# Nanobody design against DNA-directed RNA polymerase subunit F

The target is DNA-directed RNA polymerase subunit F, or possibly one domain of it.

Target sequence: MSDKMSDKEFVDFATVRDLLLDARERRGELSYEQKVALFHAEWAASENRGGIKTDSAIFKLLVNSLAENEKLSKHPEVCAKIAELMPTRVEDVRVIIASKRIAMDTPEIEEIIDIVRKIIL

Starting nanobody: QLQLVESGGGLVQAGGSMRLSCAASRNIGLFSVGWHRQAPGKQRELVAKILLGIITYADSVKGRFTISRDNTKNTVYLQMNSLKVEDTAVYYCAARDLETAKYYWGQGTQVTVSS

Folding the sequences together gives this model.
Amino acid sequence: MSDKMSDKEFVDFATVRDLLLDARERRGELSYEQKVALFHAEWAASENRGGIKTDSAIFKLLVNSLAENEKLSKHPEVCAKIAELMPTRVEDVRVIIASKRIAMDTPEIEEIIDIVRKIIL
Amino acid sequence: QLQLVESGGGLVQAGGSMRLSCAASRNIGLFSVGWHRQAPGKQRELVAKILLGIITYADSVKGRFTISRDNTKNTVYLQMNSLKVEDTAVYYCAARDLETAKYYWGQGTQVTVSS
């Protein structure tokens, strides 16, 4: 059961959104089922969820990339939180790491933000 | 399974240059790749790393070493200039799969810098 769900997640929601928008543009209107799929893909990919692609493949890539930082590698839960929230401001990262008393200066935090940006852009 | 094969090591005089190569057996586009070294009696240390285009160098090599990669050849390079005797070490290519978190290591290549 879970394996079939993984196959369906192979194509990310932003790609689904763009394919449906292209089909609408070419054909003028979408079917009811296509409209529901477009709404879901827009919601899953929307800026209201902190921006861009949030599927499981991107999440894993973010977590594993953040763990390249020696201070974060000891705190997989912090890597996961950063990957979930995709912070772009130093203050937001400071809040996340403060709960585990991880000491980082501003340049170290900016490197973390750069990792997030490189994956989501 | 990924195999990494280093080449280009050897003997060089202090002040000289040397280029190491690391050939990967398959595409490494979603890998963190880099070089580590281990001098006699010392712990293995990071020399240089490329993570998603972000390059990190050890302080001891900044300005002298340059890491690069050629994705079309699945190859990582380390250009070493202004070599010092203290750069003498076995140099290891390393790659970490960012999708699985698995590490892969080459067998190493000896670099010896003579005065």
């Amino acid at each position: 059961m879970s394996d079939k769900m993984s196959d369906k997640e192979f194509v990310d929601f932003a790609t689904v959104r763009d394919l449906l928008l292209d089909a609408r543009e070419r054909r003028g209107e979408l079917s009811y089922e296509q409209k529901v799929a477009l709404f879901h893909a827009e919601w899953a990919a929307s800026e209201n969820r902190g921006g861009i692609k949030t599927d499981s493949a991107i999440f894993k890539l973010l977590v594993n990339s953040l763990a390249e930082n020696e201070k974060l590698s000891k705190h997989p839960e912090v890597c996961a939180k950063i990957a979930e929230l995709m912070p772009t401001r130093v203050e937001d990262v400071r809040v996340i790491i403060a709960s585990k008393r991880i000491a980082m200066d501003t340049p170290e935090i900016e490197e973390i933000i750069d990792i997030v940006r490189k994956i989501i852009l | 399974q990924l195999q990494l094969v280093e080449s280009g090591g050897g003997l060089v005089q202090a002040g000289g240059s040397m280029r190491l190569s690391c050939a990967a057996s398959r595409n490494i586009g979603l890998f963190s790749v880099g070089w580590h070294r281990q001098a006699p009696g010392k712990q293995r240390e990071l020399v240089a790393k490329i993570l998603l285009g972000i390059i990190t160098y050890a302080d001891s090599v900044k300005g002298r070493f340059t890491i690069s990669r050629d994705n079309t050849k699945n190859t990582v390079y380390l250009q070493m200039n202004s070599l010092k005797v203290e750069d003498t070490a076995v140099y290891y290519c390393a790659a970490r799969d960012l999708e699985t978190a698995k590490y892969y290591w080459g067998q190493g290549t000896q670099v010896t810098v003579s005065s």

The site lies on helical stretches of the target, from K60 to E68 and from E111 to I119, where charged and polar residues mix with the aliphatic L61, I115 and I119. Numbering is sequential along each chain and follows no antibody scheme. None of these nanobodies has been made or assayed: all structures and outcomes are computed.

In the starting model, the binder's CDR1 rests L30 against target L61 and hydrogen-bonds through S32 to target E68. In CDR2, K49 forms a salt bridge with E68, while L51, L52 and I54 together cover target S65, E68, D114, I115, K118 and I119. In CDR3, R96 also pairs with E68, and R96, L98 and E99 each hydrogen-bond to target N64. Each design makes one substitution in the template, meaning the best nanobody so far, and is compared with it.

1. L98Q replaces a CDR3 leucine that lies against target L61 and hydrogen-bonds through its backbone to target N64. The design ranks worse, and the starting nanobody remains the template. The variant cannot be placed reliably on the target, so its contacts are unknown. Glutamine can make the same backbone bond, which suggests that the leucine side chain itself contributes.

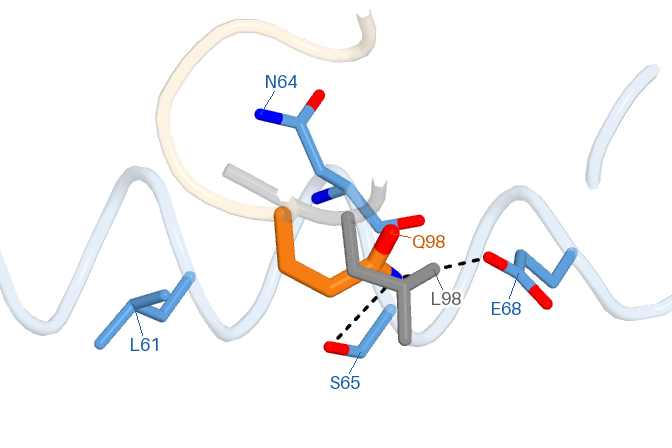
L98Q beside target L61, N64, S65 and E68, with the old side chain in gray, the new one in orange and target residues in blue. In every panel, a dashed line is a polar contact in that particular model; the description keeps to bonds found in a majority of the models.

2. G29D puts aspartate in place of a CDR1 glycine that has no consistent contact with the target. The substitution is predicted to be helpful and enters the template. D29 makes no lasting contact either, so the contacts do not explain the gain. An effect on loop flexibility or overall charge is possible.

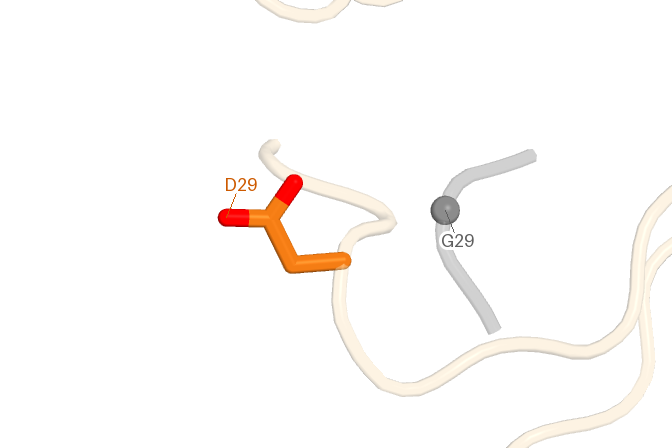
G29D in the binder, with no target residue near enough to be drawn.

3. I54V shortens a CDR2 side chain that sits against target D114, I115 and K118. This design ranks worse, so I54 stays. V54 touches target E111 in place of those residues. Valine is also branched and nonpolar but has one carbon fewer, and it may lack the reach to cover the surface around I115.

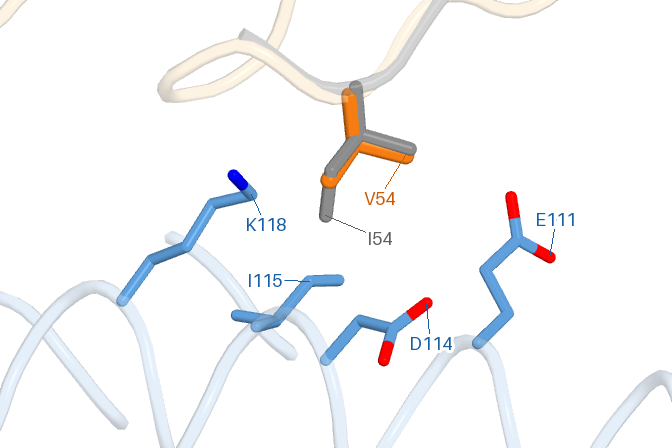
I54V with target E111, D114, I115 and K118.

4. L98P changes the CDR3 leucine whose steady contact in this template is its backbone hydrogen bond to target N64. The substitution is predicted to be very harmful and is dropped. No dependable model of the complex emerges. Proline has no amide hydrogen to donate and restricts backbone geometry, either of which could upset the loop's approach to N64.

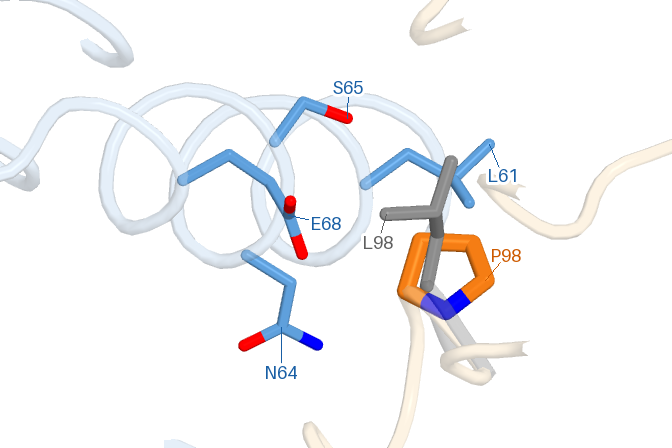
L98P overlaid on the template's pose, with target L61, N64, S65 and E68.

5. L98F exchanges the same leucine, bonded through its backbone to target N64, for an aromatic residue. It ranks far worse, leaving the template unchanged. The variant's position on the target is uncertain. Since phenylalanine is also hydrophobic, the size or shape of the side chain probably matters here.

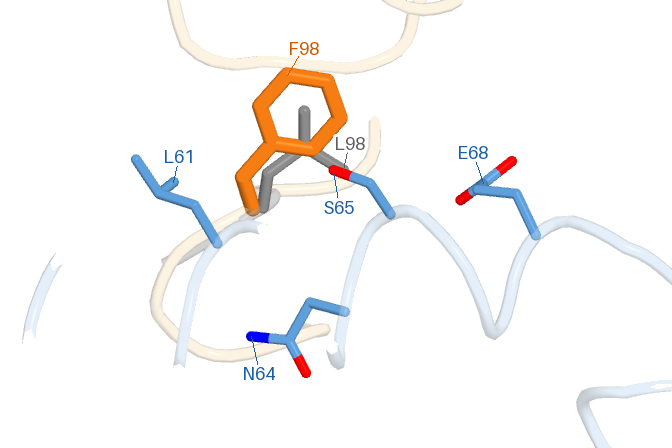
L98F superimposed on the template's pose, near target L61, N64, S65 and E68.

6. L98H brings a smaller, polar ring to the position whose backbone meets target N64. The prediction is that it is strongly harmful, and leucine is retained. There is no trustworthy bound arrangement to inspect. Histidine is both flatter and more polar than leucine, and either difference could be responsible.

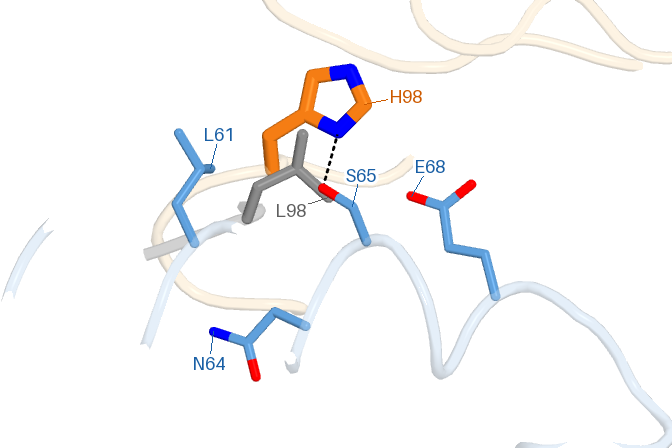
L98H with target L61, N64, S65 and E68.

7. R96L replaces the CDR3 arginine that lies against target E68, forms a salt bridge with it and hydrogen-bonds to the backbone of target N64. The design ranks far worse, and R96 is kept. The modelling does not settle on a bound position. Leucine has neither a charge nor a side-chain hydrogen-bond donor, so the likely cost is the polar link that arginine makes between E68 and N64.

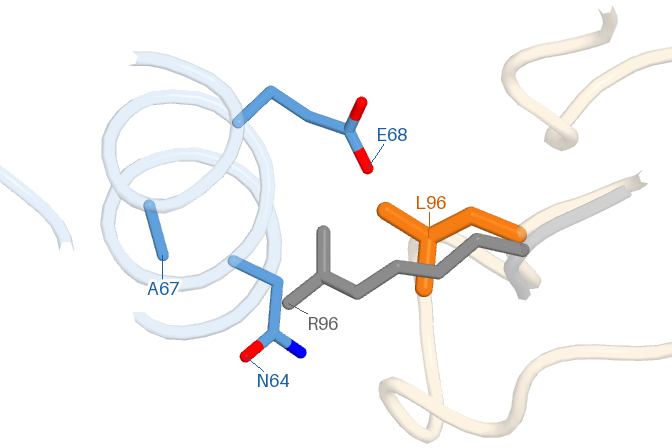
R96L overlaid on the template's pose, with target N64, A67 and E68.

8. L51F enlarges a CDR2 residue that touches target S65, E68 and I115. The design ranks far better and becomes the template, which now carries G29D and L51F. F51 rests on E68 and I115 and no longer on S65. Elsewhere, binder L52 gains a backbone hydrogen bond to target K118, binder L98 comes against E68, and binder I54 loses contact with target D114. The broad nonpolar ring may fit better between the helical stretches and seat the neighbouring loop residues more favorably, although the share of each change is unknown.

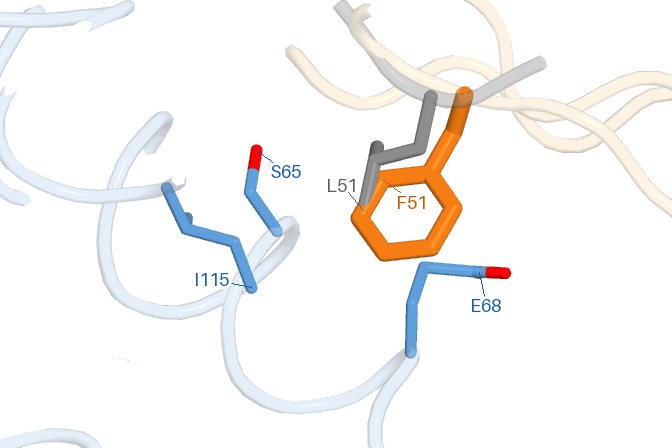
L51F with target S65, E68 and I115.

9. L98Y alters a leucine that now touches target E68 as well as making its backbone bond to target N64. Tyrosine is predicted to be very harmful and is not carried forward. Its contacts cannot be assigned with confidence. As with phenylalanine and histidine, a rigid ring may fit poorly where this loop runs close to the target helix.

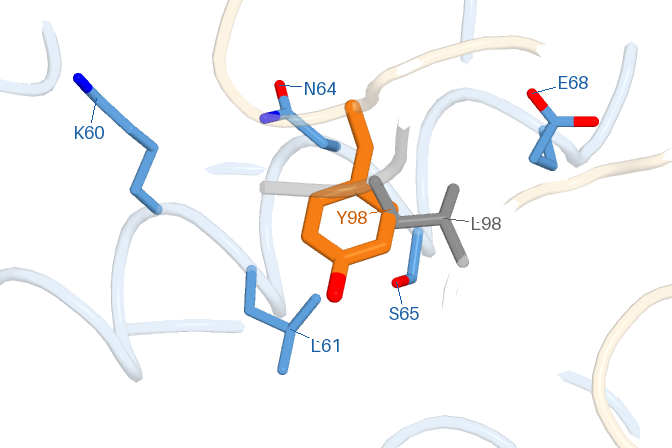
L98Y placed on the template's pose, with target K60, L61, N64, S65 and E68.

10. A101F adds a ring to a CDR3 alanine that only grazes target N64. The result ranks worse, so alanine stays. F101 lies against target N64 and A67, while binder R96 loses its hydrogen bond to the N64 backbone. The ring plausibly nudges the arginine aside, and the added packing seems not to repay the lost bond.

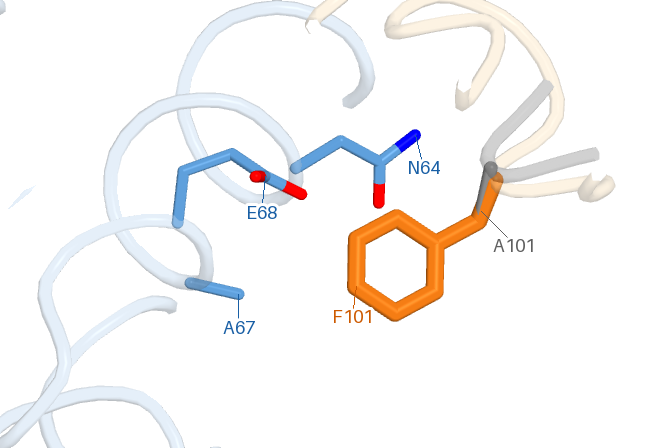
A101F with target N64, A67 and E68.

11. K49N replaces the CDR2 lysine that forms a salt bridge with target E68 and hydrogen-bonds to its backbone. The design ranks far worse, and the template keeps K49. No reliable placement is found for the variant. Asparagine is neutral and shorter, so it cannot supply the ion pair and probably cannot reach the E68 backbone.

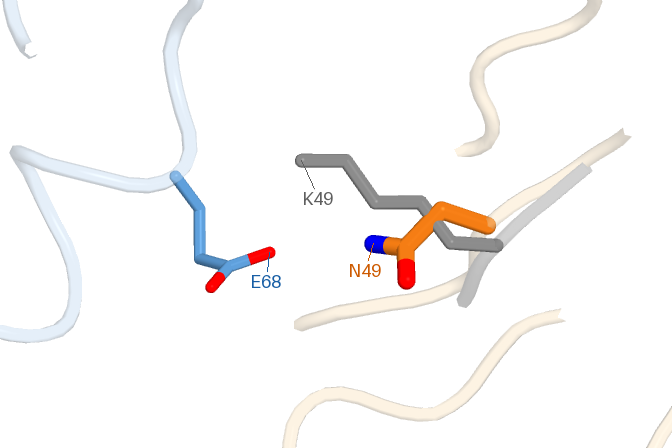
K49N overlaid on the template's pose, beside target E68.

12. S32R swaps in arginine for the CDR1 serine that touches and hydrogen-bonds to target E68. This is predicted to be strongly harmful, and serine remains. The modelled complex is too uncertain to give contacts. Although arginine complements glutamate in charge, binder K49 and R96 already pair with E68, and another long cation may crowd and repel them where a small hydroxyl fits.

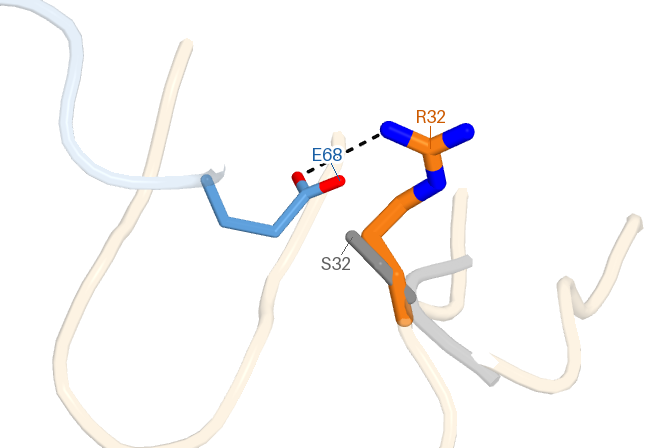
S32R beside target E68.

13. R96L is now made in the template containing F51, where the arginine still pairs with target E68 and bonds to the backbone of target N64. Again the design ranks far worse and is set aside. It has no well-defined position on the target. The improvement in CDR2 apparently cannot make up for losing the arginine's polar interactions.

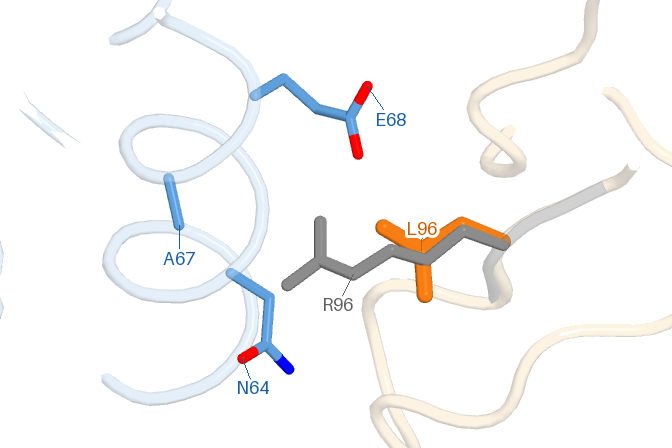
R96L superimposed on the template's pose, near target N64, A67 and E68.

14. L98F is made in the F51 template, replacing a leucine that contacts target E68 and bonds through its backbone to target N64. It ranks far worse, and L98 stays. This time the contacts can be read: F98 keeps the backbone bond and lies against target N64, S65 and E68. These contacts alone do not explain the drop. Accommodating the ring may strain the loop or the polar groups around E68, so that touching more of the target brings no benefit.

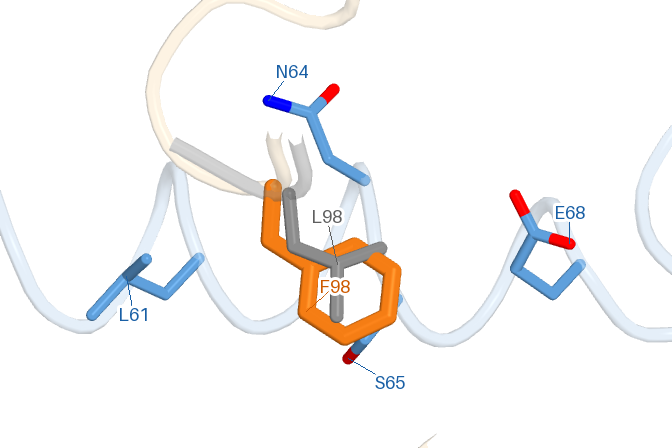
L98F with target L61, N64, S65 and E68.

15. F51H exchanges the CDR2 ring that rests on target E68 and I115 for a smaller, polar one. The substitution is predicted to be harmful, so F51 is retained. H51 still touches E68 but loses I115. Both leucine and phenylalanine reach that isoleucine, which suggests that the position needs nonpolar bulk and that a ring alone is not enough.

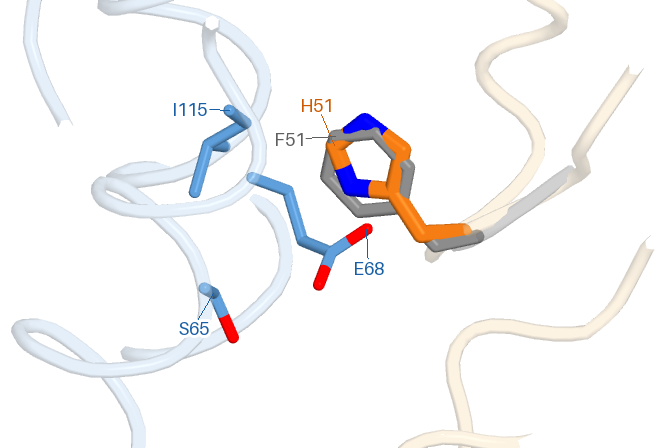
F51H with target S65, E68 and I115.

16. L98E introduces a negative charge at the leucine that touches target E68 and makes a backbone bond to target N64. The design ranks far worse, and the template stands. The variant yields no dependable bound structure. Repulsion from E68 is a reasonable guess, added to the loss of leucine's nonpolar, branched shape, which the neutral replacements also lack.

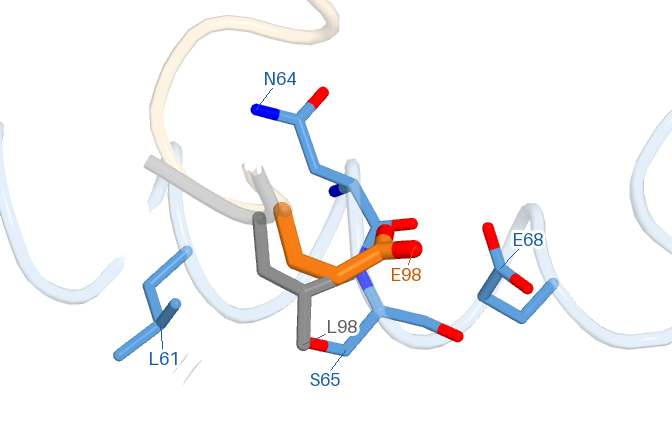
L98E overlaid on the template's pose, with target L61, N64, S65 and E68.

The best nanobody overall is design 8, carrying G29D and L51F. It ranks far better than the start, and its interface is predicted with confidence.

Final nanobody: QLQLVESGGGLVQAGGSMRLSCAASRNIDLFSVGWHRQAPGKQRELVAKIFLGIITYADSVKGRFTISRDNTKNTVYLQMNSLKVEDTAVYYCAARDLETAKYYWGQGTQVTVSS

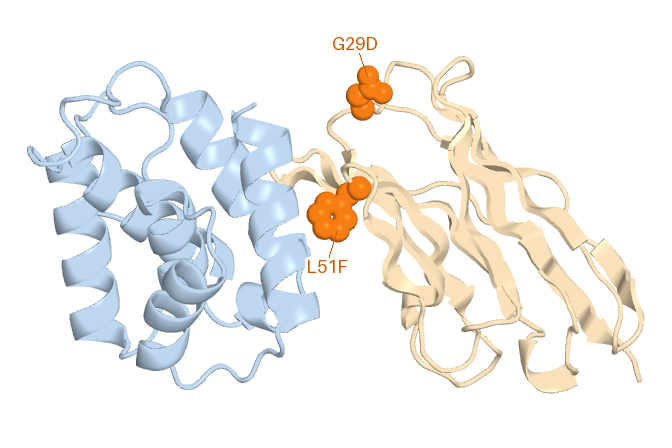
The whole final complex, with the target in pale blue, the binder in pale orange and the side chains changed by G29D and L51F as orange spheres.

## What this target wants from a binder

The predictions favor a binder organized around target E68, with long, positive side chains at K49 and R96 and a small hydrogen-bonding one at S32. Replacing either cation with a shorter neutral residue, or the serine with arginine, is predicted to be very harmful. Nearby, target N64 is held by binder R96 and the backbones of L98 and E99. Leucine ranks above every alternative tried at position 98, and alanine ranks above phenylalanine at 101.

Toward target I115, the predictions favor nonpolar side chains with enough reach: phenylalanine over leucine or histidine at binder position 51, and isoleucine over valine at 54. In the final model, I54 lies against target E111 and I115. Binder L30 covers target L61, and binder L52 meets target K118 and I119, but neither position is varied, so their preferences remain open. Aspartate is favored over glycine at binder position 29, for no reason visible in the contacts.

The changes to avoid, by these predictions, are removing the charges that pair with target E68, adding bulk at binder positions 32 or 101, putting a ring, a polar group or proline at 98, and giving up nonpolar contact with target I115.